A nanobody against a Neisseriaceae HEAT repeat domain-containing protein

The nanobody covered a helical surface of a HEAT repeat domain-containing protein from Neisseriaceae. Leucine, isoleucine and phenylalanine side chains lay there among aspartates and arginines, making a site that was part hydrophobic and part charged. Binding was never measured, and all structures and outcomes described here were computed predictions.

Target sequence: MTDKSKTEKLISSDDKQSVIDGILDMVFNSKAYEVPWISEKLMELSKNKDLDIAGLSLTCFGHLARLHSNIGDYDKVIPLLHSKQDDPELQGRAEDALEDISLFLSENH

Starting nanobody (VHH): QLQLVESGGGLVQAGGSMRLSCAASRNIDNYDMGWHRQAPGKQRELVAKIVKEVTDYADSVKGRFTISRDNTKNTVYLQMNSLKVEDTAVYYCAARSLVTGEGYWGQGTQVTVSS

Predicted complex (target, then binder):
């Protein structure tokens, strides 16, 4: 991410666009060593009542898999994504993330 | 809301090259962009996609096709080299918002590769 302090302020903002900009920056400008922290923030943001914020947060696990072959705490992230598959508002976002994770987080050597 | 217009298709001889363009009606920085194709009697298949700076390709086109984008022109390109008759299809530009998850398709452009 470009600046961790700035990103933390953005994702904690009451302004929807600021939160979205913060998520996009922290994920797409991420470094490999930042993935555990980013993954934790995405799990928190996935509970947001705004469907765009929650949905973007879910699909960003797929982007972490694509960028880094790493989604953070697998044993927490996978059950979280599965729990959203029964949510008609978020099902598609969760499925997109799981598909990307399957493709890019392959355990094959 | 997002309109996609493909161009650059046409007739080309096998072994030749062609570049497709997809002009978007607005900024594409926060969109997954891709190219799909549909040959007669076949299902539409993913050819290439670009998410920010990360590209991914179907196995059948790796090493021959290159997806790229120019955000200043809101345009995505597909450079197709070493074309084969099997590449004959209608090529569709596709976009999906990173933010909302909404998907959009262009109308398609015909690519015909003759032997």
């Amino acid at each position: 991410m470009t600046d961790k302090s700035k990103t933390e302020k953005l994702i904690s903002s009451d302004d929807k666009q600021s939160v979205i900009d913060g998520i996009l920056d922290m994920v797409f400008n991420s470094k490999a060593y930042e993935v555990p922290w980013i993954s934790e923030k995405l799990m928190e943001l996935s509970k947001n009542k705004d469907l765009d914020i929650a949905g973007l947060s879910l699909t960003c696990f797929g982007h972490l898999a694509r960028l880094h072959s790493n989604i953070g705490d697998y044993d927490k992230v996978i059950p979280l994504l599965h729990s959203k598959q029964d949510d008609p508002e978020l099902q598609g976002r969760a499925e997109d993330a799981l598909e990307d994770i399957s493709l890019f987080l392959s355990e094959n050597h | 809301q997002l309109q996609l217009v493909e161009s650059g298709g046409g007739l080309v001889q096998a072994g030749g090259s062609m570049r497709l363009s997809c002009a978007a009606s607005r900024n594409i920085d926060n969109y997954d962009m891709g190219w799909h194709r549909q040959a007669p009697g076949k299902q539409r298949e993913l050819v290439a996609k670009i998410v920010k700076e990360v590209t991914d390709y179907a196995d059948s086109v790796k090493g021959r096709f290159t997806i790229s984008r120019d955000n200043t022109k809101n345009t995505v390109y597909l450079q197709m080299n070493s074309l084969k008759v099997e590449d004959t299809a209608v090529y569709y530009c596709a976009a999906r918002s990173l933010v909302t998850g909404e998907g959009y398709w262009g109308q398609g452009t015909q690519v015909t590769v003759s032997s």

Residues were numbered sequentially along each chain, not by an antibody scheme. At the start, the binder's CDR2 lay against target Phe28 and Arg66, while its CDR3 reached target Ile20, Phe28, Asp52, Arg93 and Asp96. A script chose the swaps and applied them to the best design so far.

The first variant carried p.Asp56Glu in CDR2, where the aspartate only grazed target Leu103 and Phe104. Predicted affinity rose, and the swap was kept. Glu56 formed a salt bridge with target Arg66, probably because the extra methylene brought its carboxylate within reach. Elsewhere, binder Val99 lost contact with target Asp52.

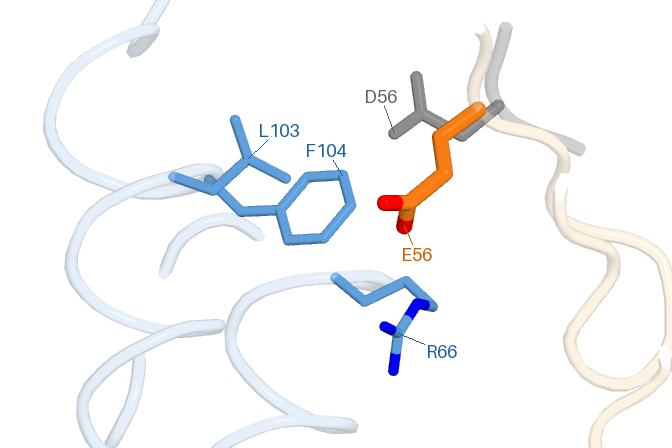
The p.Asp56Glu swap, with the old side chain in gray, the new one in orange, and target Arg66, Leu103 and Phe104 in blue. Dashes in these pictures mark polar contacts in a single prediction; a bond that most other predictions lack is treated as absent in the text.

In CDR3, p.Arg96Glu replaced an arginine that had paired with target Asp96 at the start but now had no consistent partner. The swap was predicted to be strongly deleterious and was dropped. The glutamate sat near target Asp96, suggesting charge repulsion, although binder Val99 regained its contact with target Asp52.

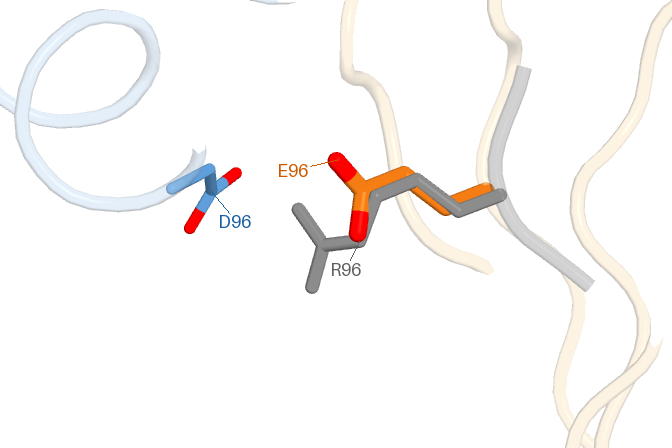
The p.Arg96Glu swap beside target Asp96.

The next variant combined p.Glu56Asp, p.Leu98Tyr and p.Val99Pro. Binder Glu56 had paired with target Arg66 and Leu98 had rested on target Phe28, while Val99 had touched target Ile20 and made a backbone hydrogen bond with target Arg93. Predicted affinity fell sharply, and the variant was discarded. It could not be placed reliably on the target. Proline may have distorted the CDR3 backbone, but no swap could be singled out.

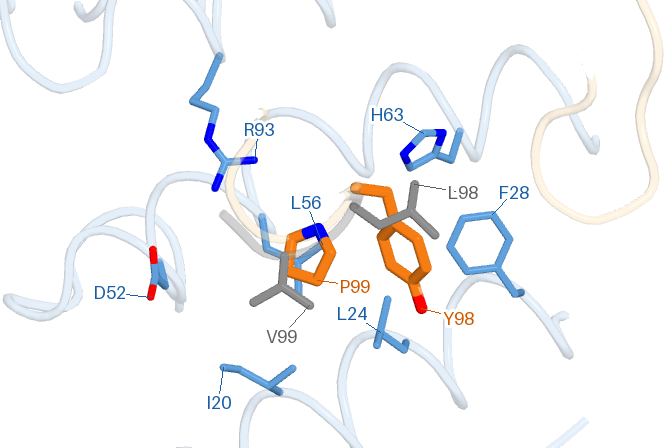
The p.Leu98Tyr and p.Val99Pro swaps overlaid on the earlier pose, near target Ile20, Phe28 and Arg93.

Another variant joined p.Asn30Arg in CDR1 with p.Val51Ile and p.Val54Phe in CDR2. The asparagine had brushed target Leu24, both valines had lain against target Arg66, and Val51 had also met target Phe28. The set was predicted to be beneficial and was carried forward. Arg30 formed a salt bridge with target Asp21 and lay along target Leu24, Ile51 kept the valine's partners, and Phe54 reached target Leu67. The new charge pair and the larger hydrophobic side chains could both have helped.

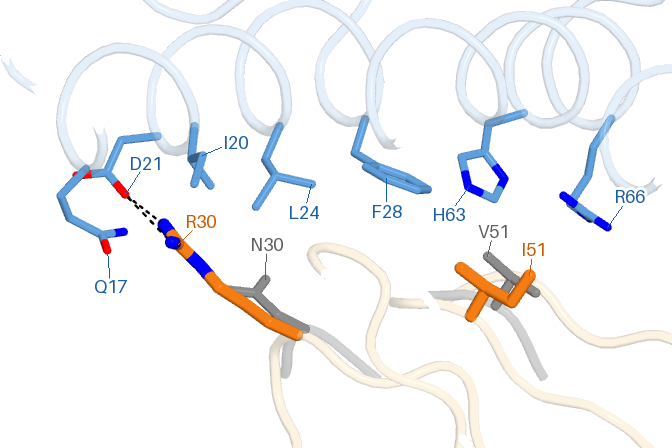
The p.Val51Ile and p.Asn30Arg swaps among target residues including Asp21, Leu24, Phe28 and Arg66.

The swaps p.Lys49Asp, p.Lys52Phe and p.Arg96Glu came together. Binder Lys49 had sat near the like-charged target Arg66, Lys52 had leaned on target Phe28, and Arg96 was again paired with target Asp96. Predicted affinity rose, making this the best design so far. Asp49 took over the salt bridge to target Arg66 from binder Glu56. Binder Phe52 and Phe54 both met target Phe28, which binder Leu98 left, and Phe54 gained a backbone hydrogen bond with target Arg66. Glu96 again faced target Asp96, so the CDR2 gains probably outweighed a swap that had been costly alone.

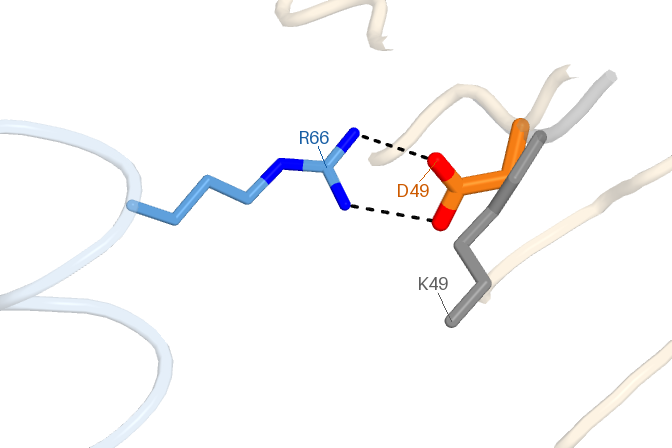
The p.Lys49Asp swap beside target Arg66.

Next came p.Arg30Thr, p.Ile50Gln and p.Val99Thr. Binder Arg30 had engaged target Asp21 and Leu24, Ile50 had skimmed target Arg66, and Val99 had contacted target Ile20, Asp52 and Arg93. A large fall in predicted affinity ruled the variant out. Thr30 kept target Leu24 but lacked the salt bridge, Gln50 stayed peripheral, and Thr99 lost target Asp52. Either loss could have contributed.

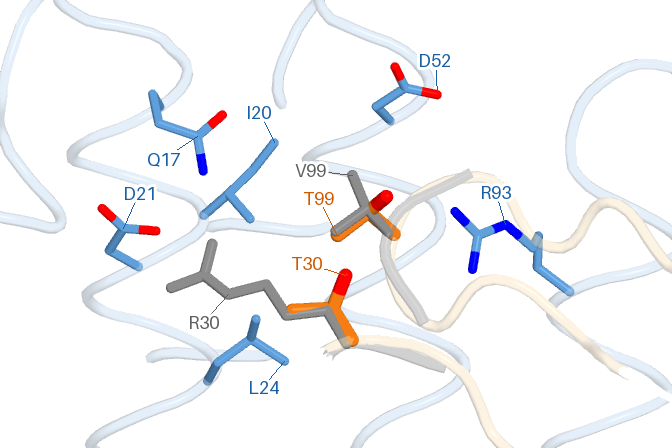
The p.Val99Thr and p.Arg30Thr swaps near target Ile20, Asp21, Leu24, Asp52 and Arg93.

The single swap p.Thr55Val altered a CDR2 residue in only marginal contact with target Arg66. It was predicted to be neutral and was not kept. Valine made the same faint contact, suggesting that the threonine hydroxyl mattered little.

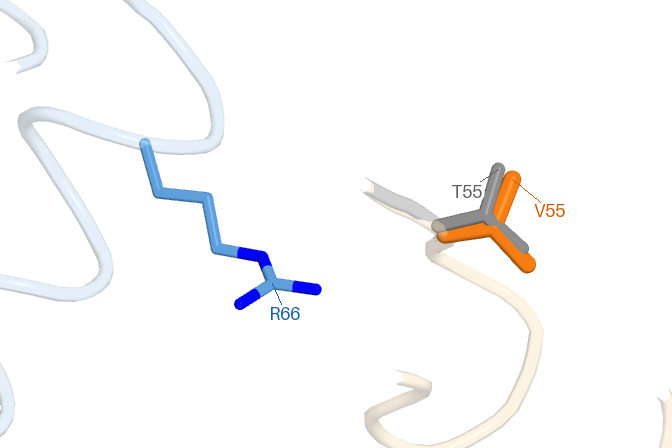
The p.Thr55Val swap next to target Arg66.

A further variant carried p.Asp49Trp, p.Glu56Asn and p.Val99Trp. Binder Asp49 had paired with target Arg66, Glu56 had rested against target Arg66 and Phe104, and Val99 had met target Ile20, Asp52 and Arg93. The combination was predicted to be strongly deleterious and was set aside. No dependable pose emerged, so crowding by the tryptophans and the loss of negative charge near target Arg66 remained only possible causes.

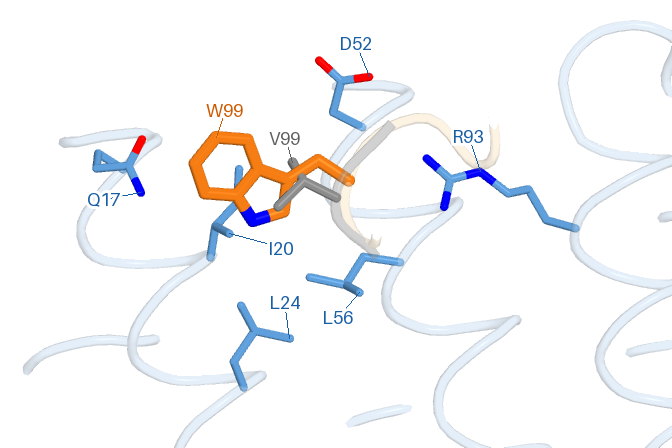
The p.Val99Trp swap among target residues including Ile20, Leu24, Asp52 and Arg93.

The swaps p.Ile50Leu, p.Phe54Leu and p.Gly101Ser were tried as a set. Binder Ile50 and Gly101 had lightly touched target Arg66 and Arg93, respectively, while Phe54 had lain against target Phe28 and Leu67 and hydrogen-bonded to target Arg66. Predicted affinity fell steeply, and none was retained. Leu54 kept target Arg66 and Leu67 but lost target Phe28, Leu50 had no stable partner, and binder Leu98 came away from target Leu24. Ser101 gained a hydrogen bond to target Arg93, which perhaps could not make up for the lost hydrophobic packing.

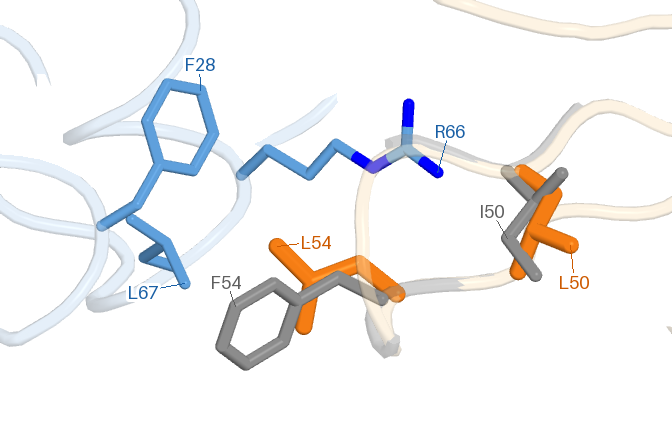
The p.Phe54Leu and p.Ile50Leu swaps with target Phe28, Arg66 and Leu67.

Another set comprised p.Glu56His, p.Glu96Ser and p.Val99Leu. Binder Glu56 had touched target Arg66 and Phe104, Glu96 had faced target Asp96, and Val99 had contacted target Ile20, Asp52 and Arg93. The variant was dropped after a large fall in predicted affinity. His56 lay against target Leu103 and Phe104, Ser96 found no lasting contact, and Leu99 kept only the backbone bond with target Arg93. Binder Phe54 lost its hydrogen bond, and binder Leu98 left target Leu24. These losses seemingly exceeded any relief from charge repulsion.

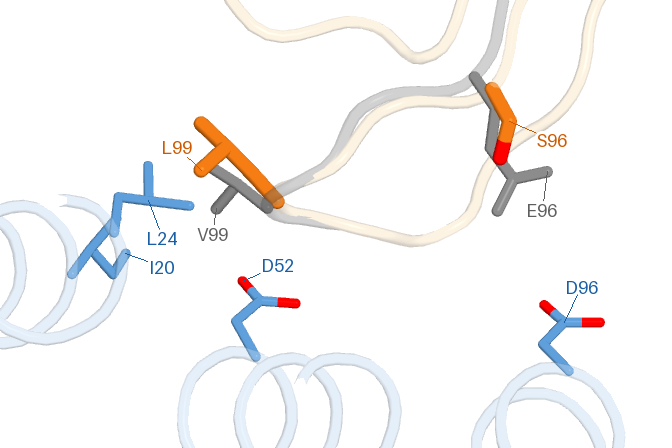
The p.Val99Leu and p.Glu96Ser swaps with target Ile20, Leu24, Asp52 and Asp96.

With p.Ile51Glu, an acid replaced the binder isoleucine that lay against target Phe28 and Arg66. This was predicted to be strongly deleterious and was not adopted. The complex could not be modelled with confidence. A plausible reason was the cost of burying a charge beside a phenyl ring, even with an arginine nearby.

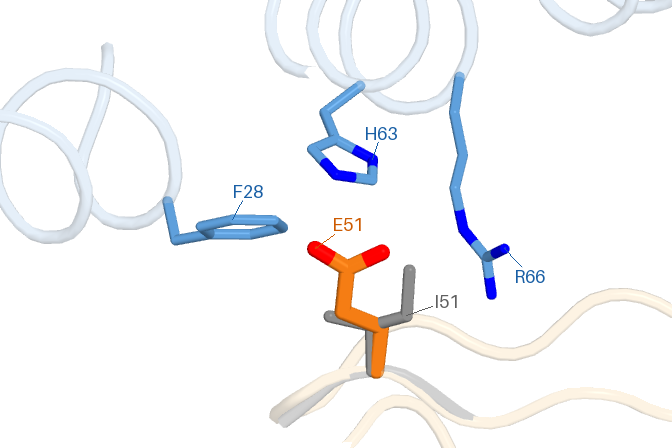
The p.Ile51Glu swap overlaid on the earlier pose, with target Phe28, His63 and Arg66.

At the neighbouring binder position, p.Phe52Ile replaced a ring that rested on target Phe28. Predicted affinity fell, so phenylalanine stayed. Isoleucine touched the same residue, and the contacts alone did not explain the difference. A flat aromatic face may have matched the target's ring better than a branched chain did.

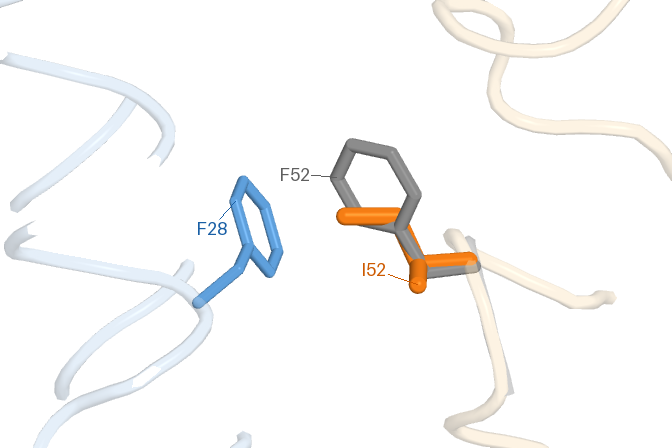
The p.Phe52Ile swap beside target Phe28.

The swap p.Asp49Lys restored the binder's original lysine in place of the aspartate paired with target Arg66. It was predicted to be deleterious and was rejected. Lys49 again put a positive charge near that arginine, and binder Phe54 lost its backbone hydrogen bond, although binder Glu56 recovered its salt bridge. Made alone, this reversal suggested that Asp49 had contributed to the earlier gain.

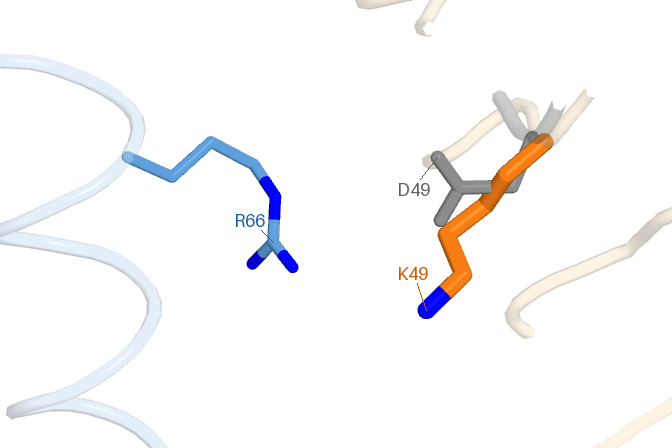
The p.Asp49Lys swap next to target Arg66.

In p.Glu56Lys, the charge was reversed on a binder residue touching target Arg66 and Phe104. Predicted affinity fell, and glutamate was retained. Lysine still reached target Phe104 but brought its charge close to target Arg66, which probably repelled it.

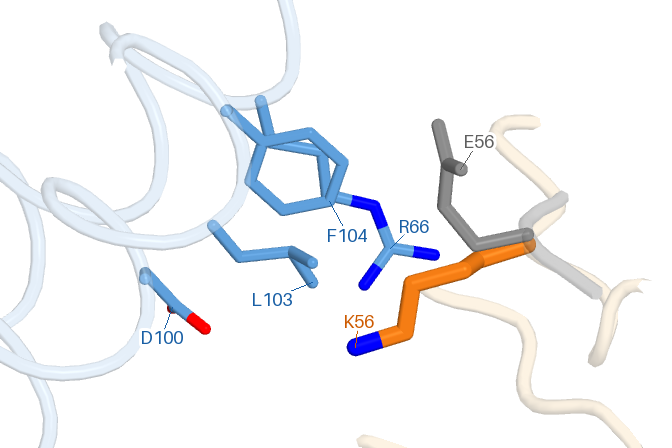
The p.Glu56Lys swap with target Arg66, Asp100, Leu103 and Phe104.

The swap p.Ile51Val shortened the binder side chain that spanned target Phe28 and Arg66. Isoleucine stayed, because the change was predicted to be deleterious. In this background valine met only target Phe28, suggesting that isoleucine's extra carbon helped fill the space toward the arginine.

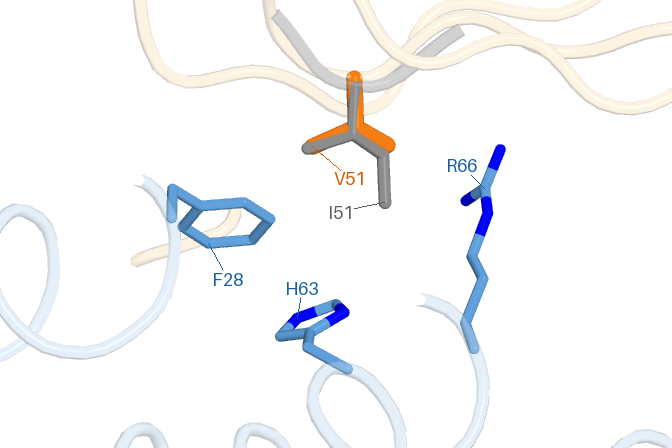
The p.Ile51Val swap with target Phe28, His63 and Arg66.

The swaps p.Ile51Leu, p.Phe54Leu and p.Val99Thr were combined. Binder Ile51 and Phe54 had both contacted target Phe28 and Arg66, with Phe54 also on target Leu67, and Val99 had met target Ile20, Asp52 and Arg93. Predicted affinity fell a long way, and the variant was discarded. Leu51 lost target Arg66, Leu54 lost target Phe28 and the backbone hydrogen bond, and Thr99 lost target Ile20. Binder Leu98 traded target Leu24 for a backbone bond with target Arg93. Together, these modest changes in shape and polarity probably loosened the fit.

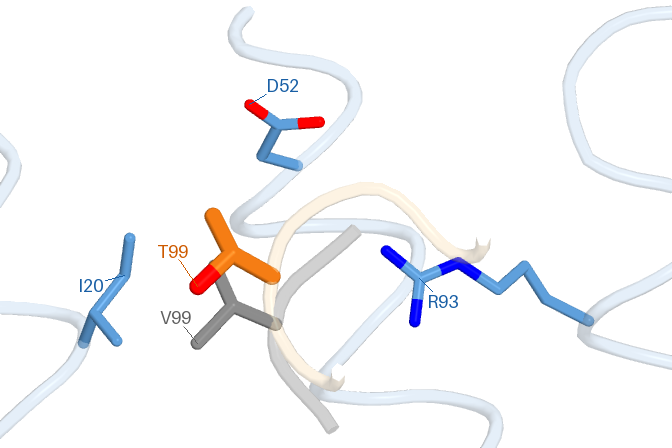
The p.Val99Thr swap with target Ile20, Asp52 and Arg93.

The best design overall carried p.Asn30Arg, p.Lys49Asp, p.Val51Ile, p.Lys52Phe, p.Val54Phe, p.Asp56Glu and p.Arg96Glu. Its predicted affinity was far above that of the start, and its interface was modelled with confidence.

Final sequence: QLQLVESGGGLVQAGGSMRLSCAASRNIDRYDMGWHRQAPGKQRELVADIIFEFTEYADSVKGRFTISRDNTKNTVYLQMNSLKVEDTAVYYCAAESLVTGEGYWGQGTQVTVSS

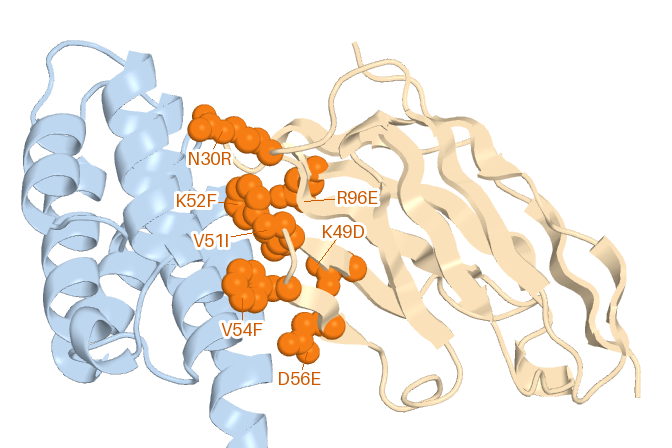
The whole final complex, with the target in pale blue, the binder in pale orange and the side chains that differ from the start as orange spheres.

The predictions favored a binder whose CDR2 met target Arg66 with acids and target Phe28 with hydrophobic side chains. That meant aspartate at binder position 49 and glutamate at 56, with lysine disfavored at both, along with isoleucine over valine or glutamate at 51 and phenylalanine over isoleucine at 52. Binder position 55 tolerated threonine or valine.

With support only from combined swaps, the predictions also favored binder Phe54 across target Phe28 and Leu67, binder Arg30 against target Asp21, and the compact binder Val99 beside target Ile20 and Asp52, with its backbone bond to target Arg93. Every variant that put a larger residue, threonine or proline at binder position 99 fared much worse. Glutamate at binder position 96 was carried along but disfavored when tested alone, so the predictions argued against placing like charges beside either Arg66 or Asp96 of the target.